Student: The target is a DUF2861 domain-containing protein. Where does our 72-residue minibinder sit on it?

Target: MRPPFWLALAWAAQAAAAPLLPATPLEPAYHALLSGDRAGAWRQLDALGAAMSSAAQRQAWLTLQRELASGQCGRDAPAAPPAWLGDLELDLIQRDIPLSRVYNVRLNGVSPRRDLRWSLRLPDGRELFAGAKTRYDGRQFELESEDQAAALPPGVYRLTAQSGGETWRQDLSLPGMAAQDWLRRDGRKLAPRPPTQPSACPRPWLEQALLSQPDFELRWWQRRELGQTLRWPANPGEKLWASVSLLRAEFRGPIAVRQIHRVAAPLSQF

Starting binder: MSRRYPSYRERKKLNPGFYEFKASKPAPTKKREIDDESLGRALEEGAAKVPGGIPDDLQILEILIAWARRQR

Structure prediction before any mutation:
Amino acid sequence: MRPPFWLALAWAAQAAAAPLLPATPLEPAYHALLSGDRAGAWRQLDALGAAMSSAAQRQAWLTLQRELASGQCGRDAPAAPPAWLGDLELDLIQRDIPLSRVYNVRLNGVSPRRDLRWSLRLPDGRELFAGAKTRYDGRQFELESEDQAAALPPGVYRLTAQSGGETWRQDLSLPGMAAQDWLRRDGRKLAPRPPTQPSACPRPWLEQALLSQPDFELRWWQRRELGQTLRWPANPGEKLWASVSLLRAEFRGPIAVRQIHRVAAPLSQF
Amino acid sequence: MSRRYPSYRERKKLNPGFYEFKASKPAPTKKREIDDESLGRALEEGAAKVPGGIPDDLQILEILIAWARRQR
């Protein structure tokens, strides 16, 4: 009979003057990964919260998160929204505007409820949806966080929804969004430089949008494939805010998680 | 509706086929027995390549992922 590797290491660490491997909060996630329990590995990753204390631990966490996501694009994560929430999309947004770069998050979905209250906590516990108002259109809903200068770190975020007396809470191991260079200005053109994607994930794509000024109401929107020529519709003199976004999607169970690099400016600068 | 971005429903209508990647379901999870002797050798070999012989968390994970891929 042979003991499992981690039992032997734990025994050796107890009995020896020097441990063979350092203790790590990541060990349960490693065990689940190695035993083929990918949903269990996601659960262990979600449970870590703020437990990681070193740069090596944080990088290992991110590497493990990427390894798990590469298999089925996160579809095997055990997230389970309640029946009153559907089609959830969580957007992690980097927005490059003239002279500035800001970050925010957006959440949208469907629900029969009209009293949704939302919270999204960063890994350090700060609230991203402070002051955010949920907006409704029939059964569709959406909300956006305020802009912030700080990037969205990788880590465990806590998503909470309340309606009436019901509360749903889901910890999500997210890649974050920081300092991406997926869209680069090259003279008068934006050059896409899409990130590498696992084959299980959708290919990245582009979106164009025009918004009114000063109200920022959507006037026009178009999905584009990478490689398509970006054309804008005729503009009869209205002042418009324009954006081009490069998007990649992954999942946590039925929840879409999108990372978005957006370049936005007055239309005249495109 | 507040018209800053099209709803998910609207985007699906305008882009037939976009919904398809949300329809995929995960493959079932299968548990595996771990060959502890083989894993132990992989960890020893990987640690020997690390300066000082004590891998950090990232180095440990890289060894484990490489070993797991060879088991498939």

Tutor: It stretches from a face of strands, across loops, to a group of helices. Every structure and change in binding here is computed, not measured.

Student: How would you classify a candidate with the binder swaps Tyr5 to Met, Arg32 to Pro and Ile34 to Val?

Tutor: Strongly affinity-reducing, by prediction. Tyr5 hydrogen-bonds to target Glu207 and Arg258, while Arg32 and Ile34 meet target Ser35. Proline might disrupt the backbone pairing there, but this candidate cannot be placed reliably, so the cause stays open.

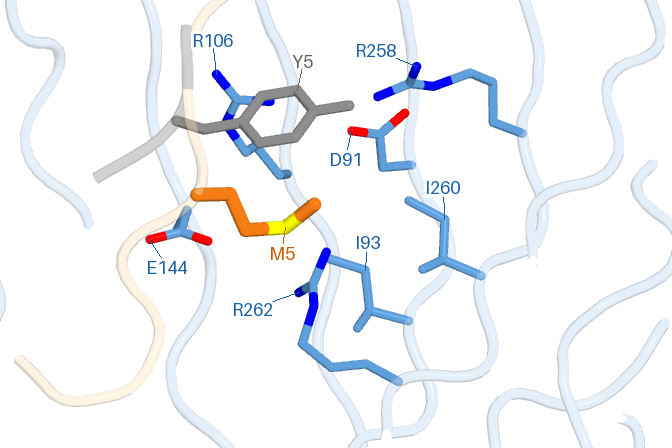
Tyr5 to Met, old side chain gray and new orange, with target residues including Arg106 and Arg258 in blue. These views use one predicted model apiece and draw its polar contacts as dashes; the discussion ignores those that don't recur across predictions.

Student: Do Pro6 to Phe, Phe18 to Glu and Glu37 to Tyr give tighter binding than the start?

Tutor: No, predicted binding is looser. Phe6 reaches more target residues, but Glu18 gives up the ring's contacts with target Trp205 and Arg223, probably the greater cost. Position 37 has no lasting contact either way.

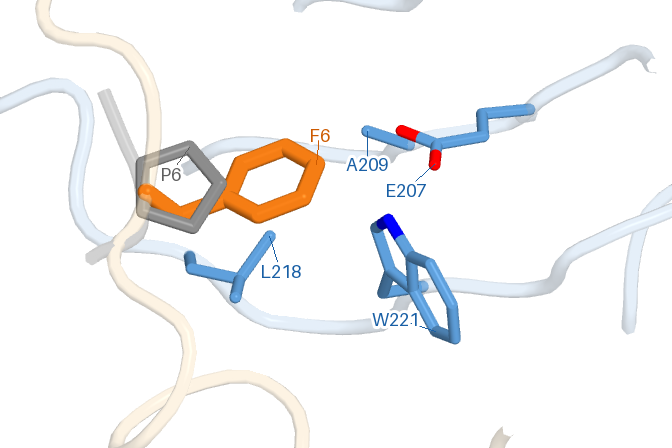
Pro6 to Phe near target Ala209, Leu218 and Trp221, with the old binder laid onto the new pose.

Student: What does Asp36 to Arg do?

Tutor: It strengthens predicted binding and becomes the running best. The aspartate only grazes target Phe5, whereas arginine lies against target Leu20 and hydrogen-bonds to the backbone of Ala18. Its length and hydrogen-bond donors likely suit this loop, though the whole binder also shifts.

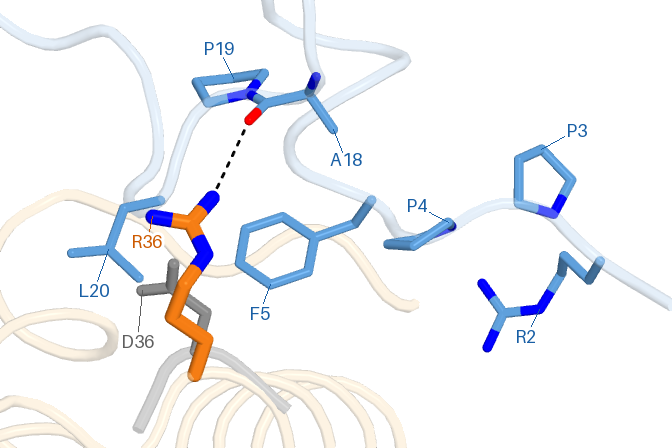
Asp36 to Arg near target Phe5, Ala18 and Leu20.

Student: How do you classify Phe21 to Val, Lys25 to Tyr and Leu61 to Ile?

Tutor: Affinity-reducing in the model. Val21 keeps target Phe251 but no longer reaches Arg75 or Pro202. The other two positions keep their partners, so the missing ring is the likeliest cause.

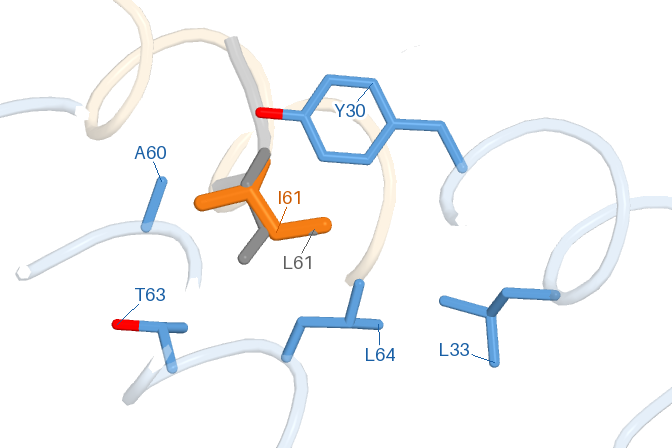
Leu61 to Ile near target Tyr30, Ala60, Thr63 and Leu64.

Student: With Arg11 to Tyr and Lys25 to Trp, is binding tighter than in the running best?

Tutor: No, it is expected to be less tight. Tyr11 finds hydrogen bonds to target Glu207 and Arg258, but loses arginine's salt bridge to Glu89 and bond to Asn108. That looks a poor trade, as position 25 still only brushes the target.

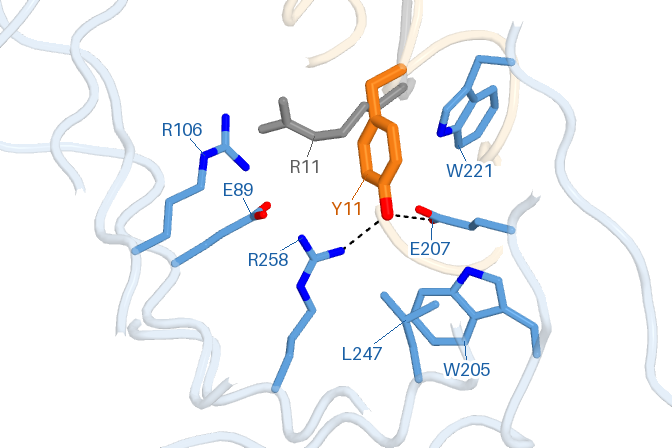
Arg11 to Tyr near target Glu89, Glu207 and Arg258.

Student: What does Leu14 to Ile do?

Tutor: Nothing notable; predicted binding holds steady. Both similarly sized hydrophobic side chains rest on target Trp221, and isoleucine also touches Arg223. The running best keeps leucine.

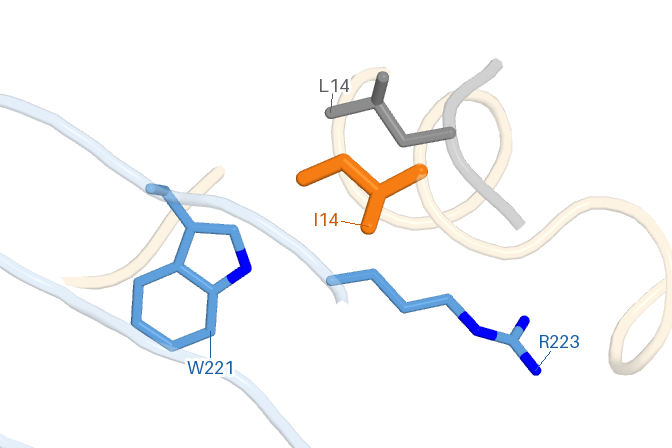
Leu14 to Ile beside target Trp221 and Arg223.

Student: Which class fits Arg9 to Glu, Ile60 to Phe and Leu61 to Ala?

Tutor: Affinity-enhancing, as computed, so all three carry forward. Phe60 keeps target Pro22 and Tyr30 and adds Leu21. Ala61 retains target Tyr30 and Ala60 but releases Thr63 and Leu64, while position 9 stays peripheral. A larger residue beside a smaller one may seat the helix better, but no swap earns the credit alone.

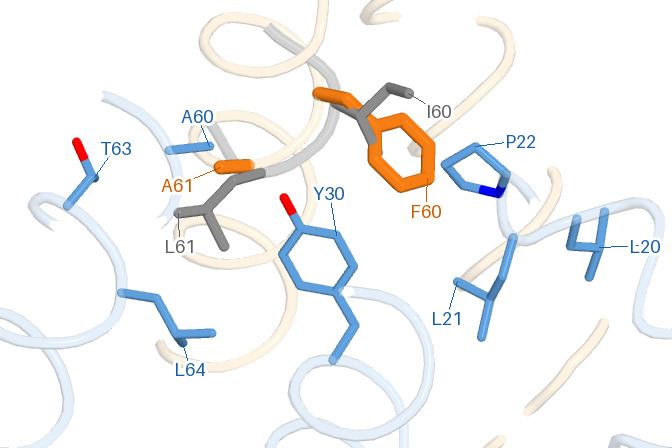
Ile60 to Phe and Leu61 to Ala near target Leu21, Pro22, Tyr30 and Ala60.

Student: Does a candidate with binder Phe60 to Trp and Leu64 to Ile hold on more tightly?

Tutor: Yes, more tightly by prediction, making it the running best. Trp60 keeps only target Pro22, while Ile64 adds Pro22 to its contacts with target Leu21, Tyr30 and Leu34. The pair may fit this hydrophobic patch better, though their effects cannot be separated.

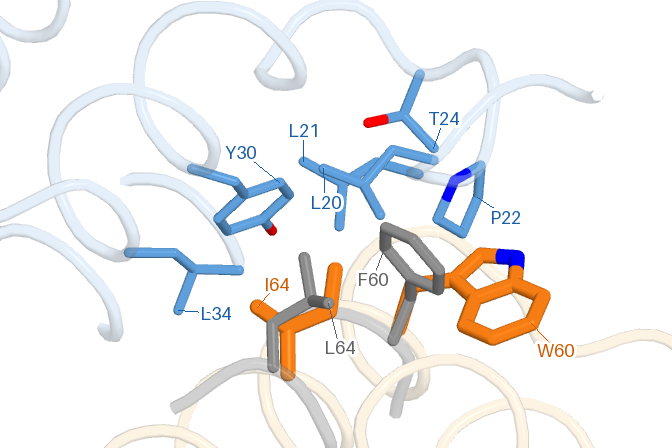
Leu64 to Ile and Phe60 to Trp near target Leu21, Pro22, Tyr30 and Leu34.

Student: What happens with Arg72 to His?

Tutor: Modelled binding is about the same, and arginine stays. Histidine loses a salt bridge to target Glu67 but also removes a positive charge near target Arg38, so the effects may cancel.

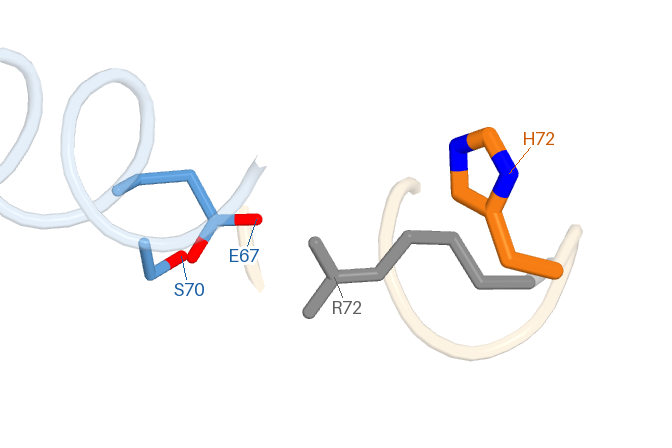
Arg72 to His with target Glu67 and Ser70.

Student: Classify the binder swaps Leu39 to Met, Leu58 to Gly and Ile64 to Met.

Tutor: Strongly affinity-reducing, the prediction says. Met39 loses target Leu20, Gly58 loses target Gln59, and Met64 keeps only target Tyr30. Thinner packing probably explains it, and glycine may also destabilize the helix.

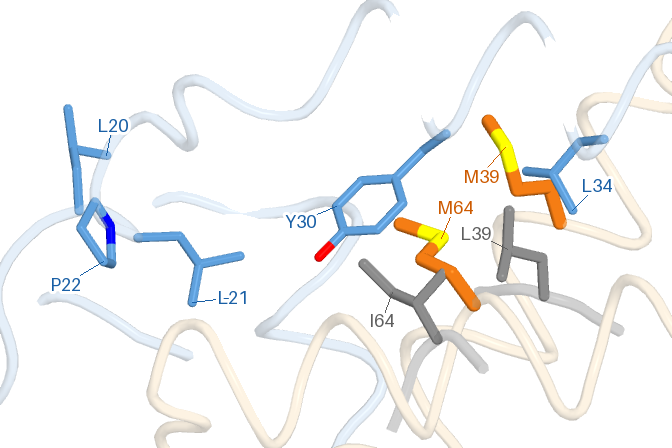
Ile64 to Met and Leu39 to Met near target Leu20, Tyr30 and Leu34.

Student: Do Phe18 to Leu, Lys22 to Glu and Asp57 to Asn tighten binding?

Tutor: No, they are predicted to loosen it. Leu18 touches target Arg223 instead of Pro202, Trp205, Ala249 and Phe251. Glu22 loses lysine's bonds to target Asp87 and Glu89, acidic neighbours that likely disfavor another negative charge. Asn57 keeps the same partners.

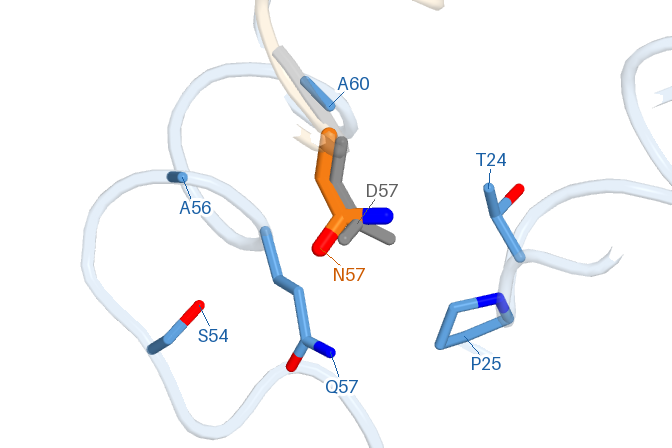
Asp57 to Asn near target Ala56 and Gln57.

Student: What do Lys25 to Tyr, Arg32 to Tyr and Ile65 to Arg do?

Tutor: They weaken computed binding. Both tyrosines preserve the backbone hydrogen bonds, but Arg65 keeps only target Glu67, losing Thr63 and Leu64. A charged side chain may be a poor substitute for that packing.

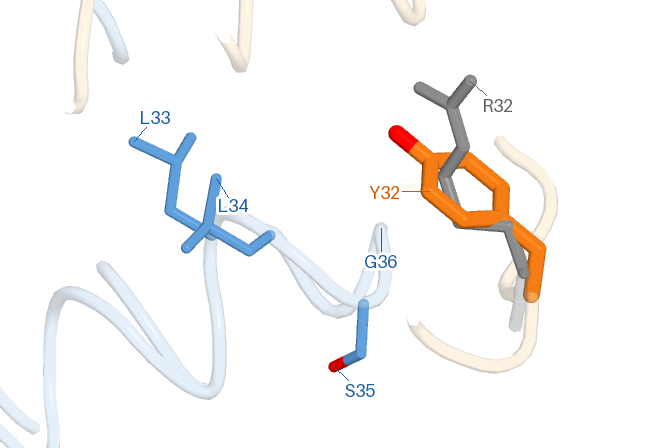
Arg32 to Tyr near target Leu34, Ser35 and Gly36.

Student: How would you class Ile64 to Glu alone?

Tutor: As reducing predicted affinity. Glutamate keeps target Tyr30 but loses Leu21, Pro22 and Leu34. Uncharged methionine loses the same contacts in its candidate, so shape probably matters as well as hydrophobicity.

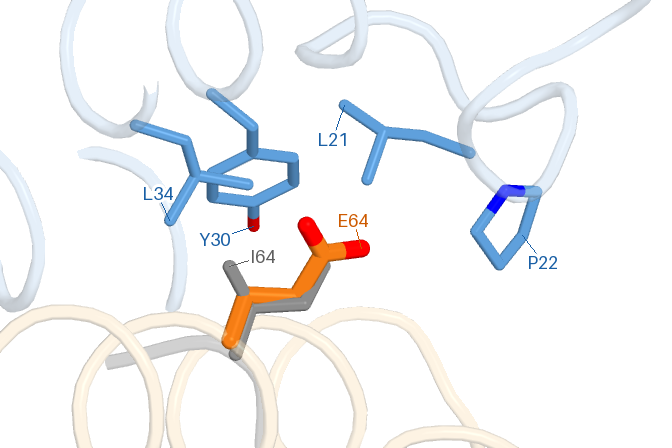
Ile64 to Glu with target Leu21, Pro22, Tyr30 and Leu34.

Student: Is binding tighter with Arg4 to Asn, Lys22 to Phe and Ile65 to Trp?

Tutor: No, less tight in the model. Asn4 trades target Phe216 for hydrogen bonds to Arg106 and Glu144, and both new rings find additional packing. Losing Lys22's salt bridge to target Glu89 may outweigh this, but the contacts don't settle it.

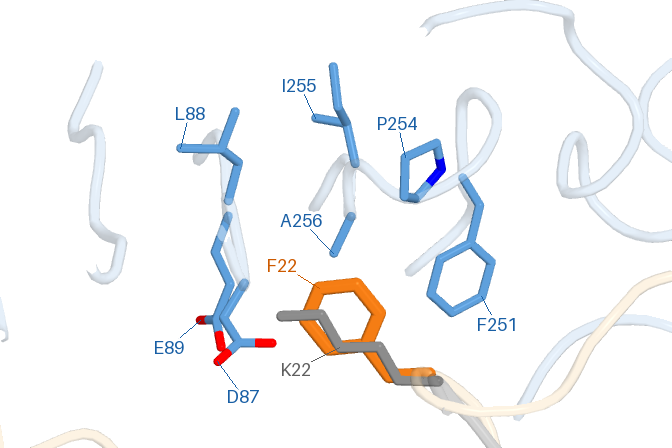
Lys22 to Phe near target Asp87, Glu89 and Phe251.

Student: What does Tyr5 to Phe do?

Tutor: Expected binding holds steady, and tyrosine stays. The hydrogen bonds to target Glu207 and Arg258 disappear, while the ring remains on Arg106 and also meets Glu144. The hydroxyl seems dispensable.

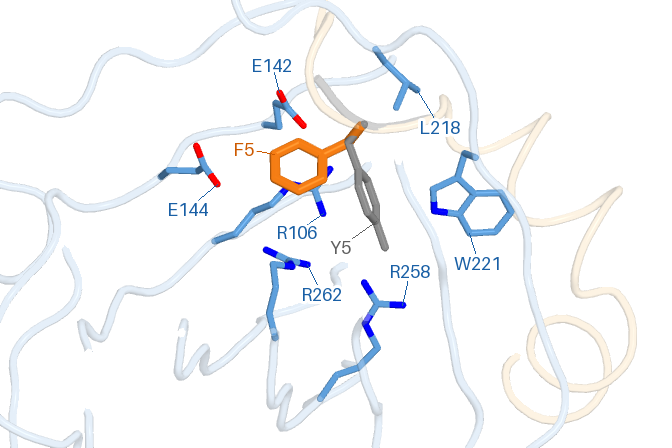
Tyr5 to Phe near target Arg106, Glu144 and Arg258.

Student: Which design is best overall?

Tutor: The one carrying Arg9 to Glu, Asp36 to Arg, Ile60 to Trp, Leu61 to Ala and Leu64 to Ile. It is predicted to bind far better than the start, with a confidently modelled interface.

Its sequence: MSRRYPSYEERKKLNPGFYEFKASKPAPTKKREIDRESLGRALEEGAAKVPGGIPDDLQWAEIIIAWARRQR

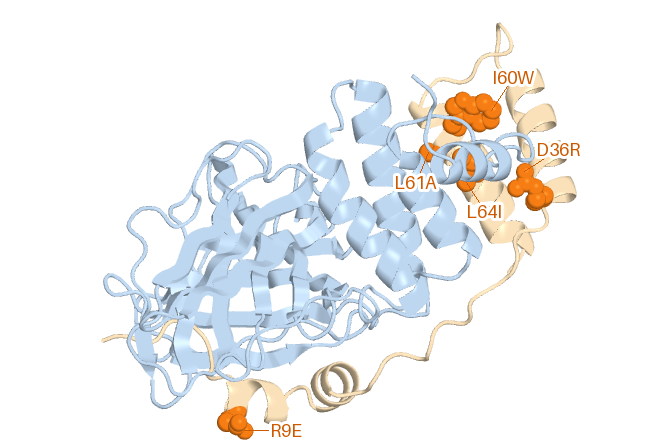
The whole complex, target pale blue and binder pale orange, with side chains that differ from the start as orange spheres.

Student: What does this target want from a binder?

Tutor: Around the target's Leu21, Pro22, Tyr30 and Leu34, the predictions favor a hydrophobic helix face: branched Ile64, with Trp60, small Ala61 and Ile65 alongside. Binder Arg36, reaching the nearby loop's backbone, is the one gain traced to a single swap.

Toward the strands, they favor aromatic rings at binder positions 18 and 21, and positive charges at 11 and 22 facing target Glu89, although that evidence comes from combined swaps. Binder positions 5, 14 and 72 tolerate Phe, Ile and His respectively. The predictions argue against glutamate at binder position 64 and, less certainly, against methionine there, glycine at 58 and arginine at 65.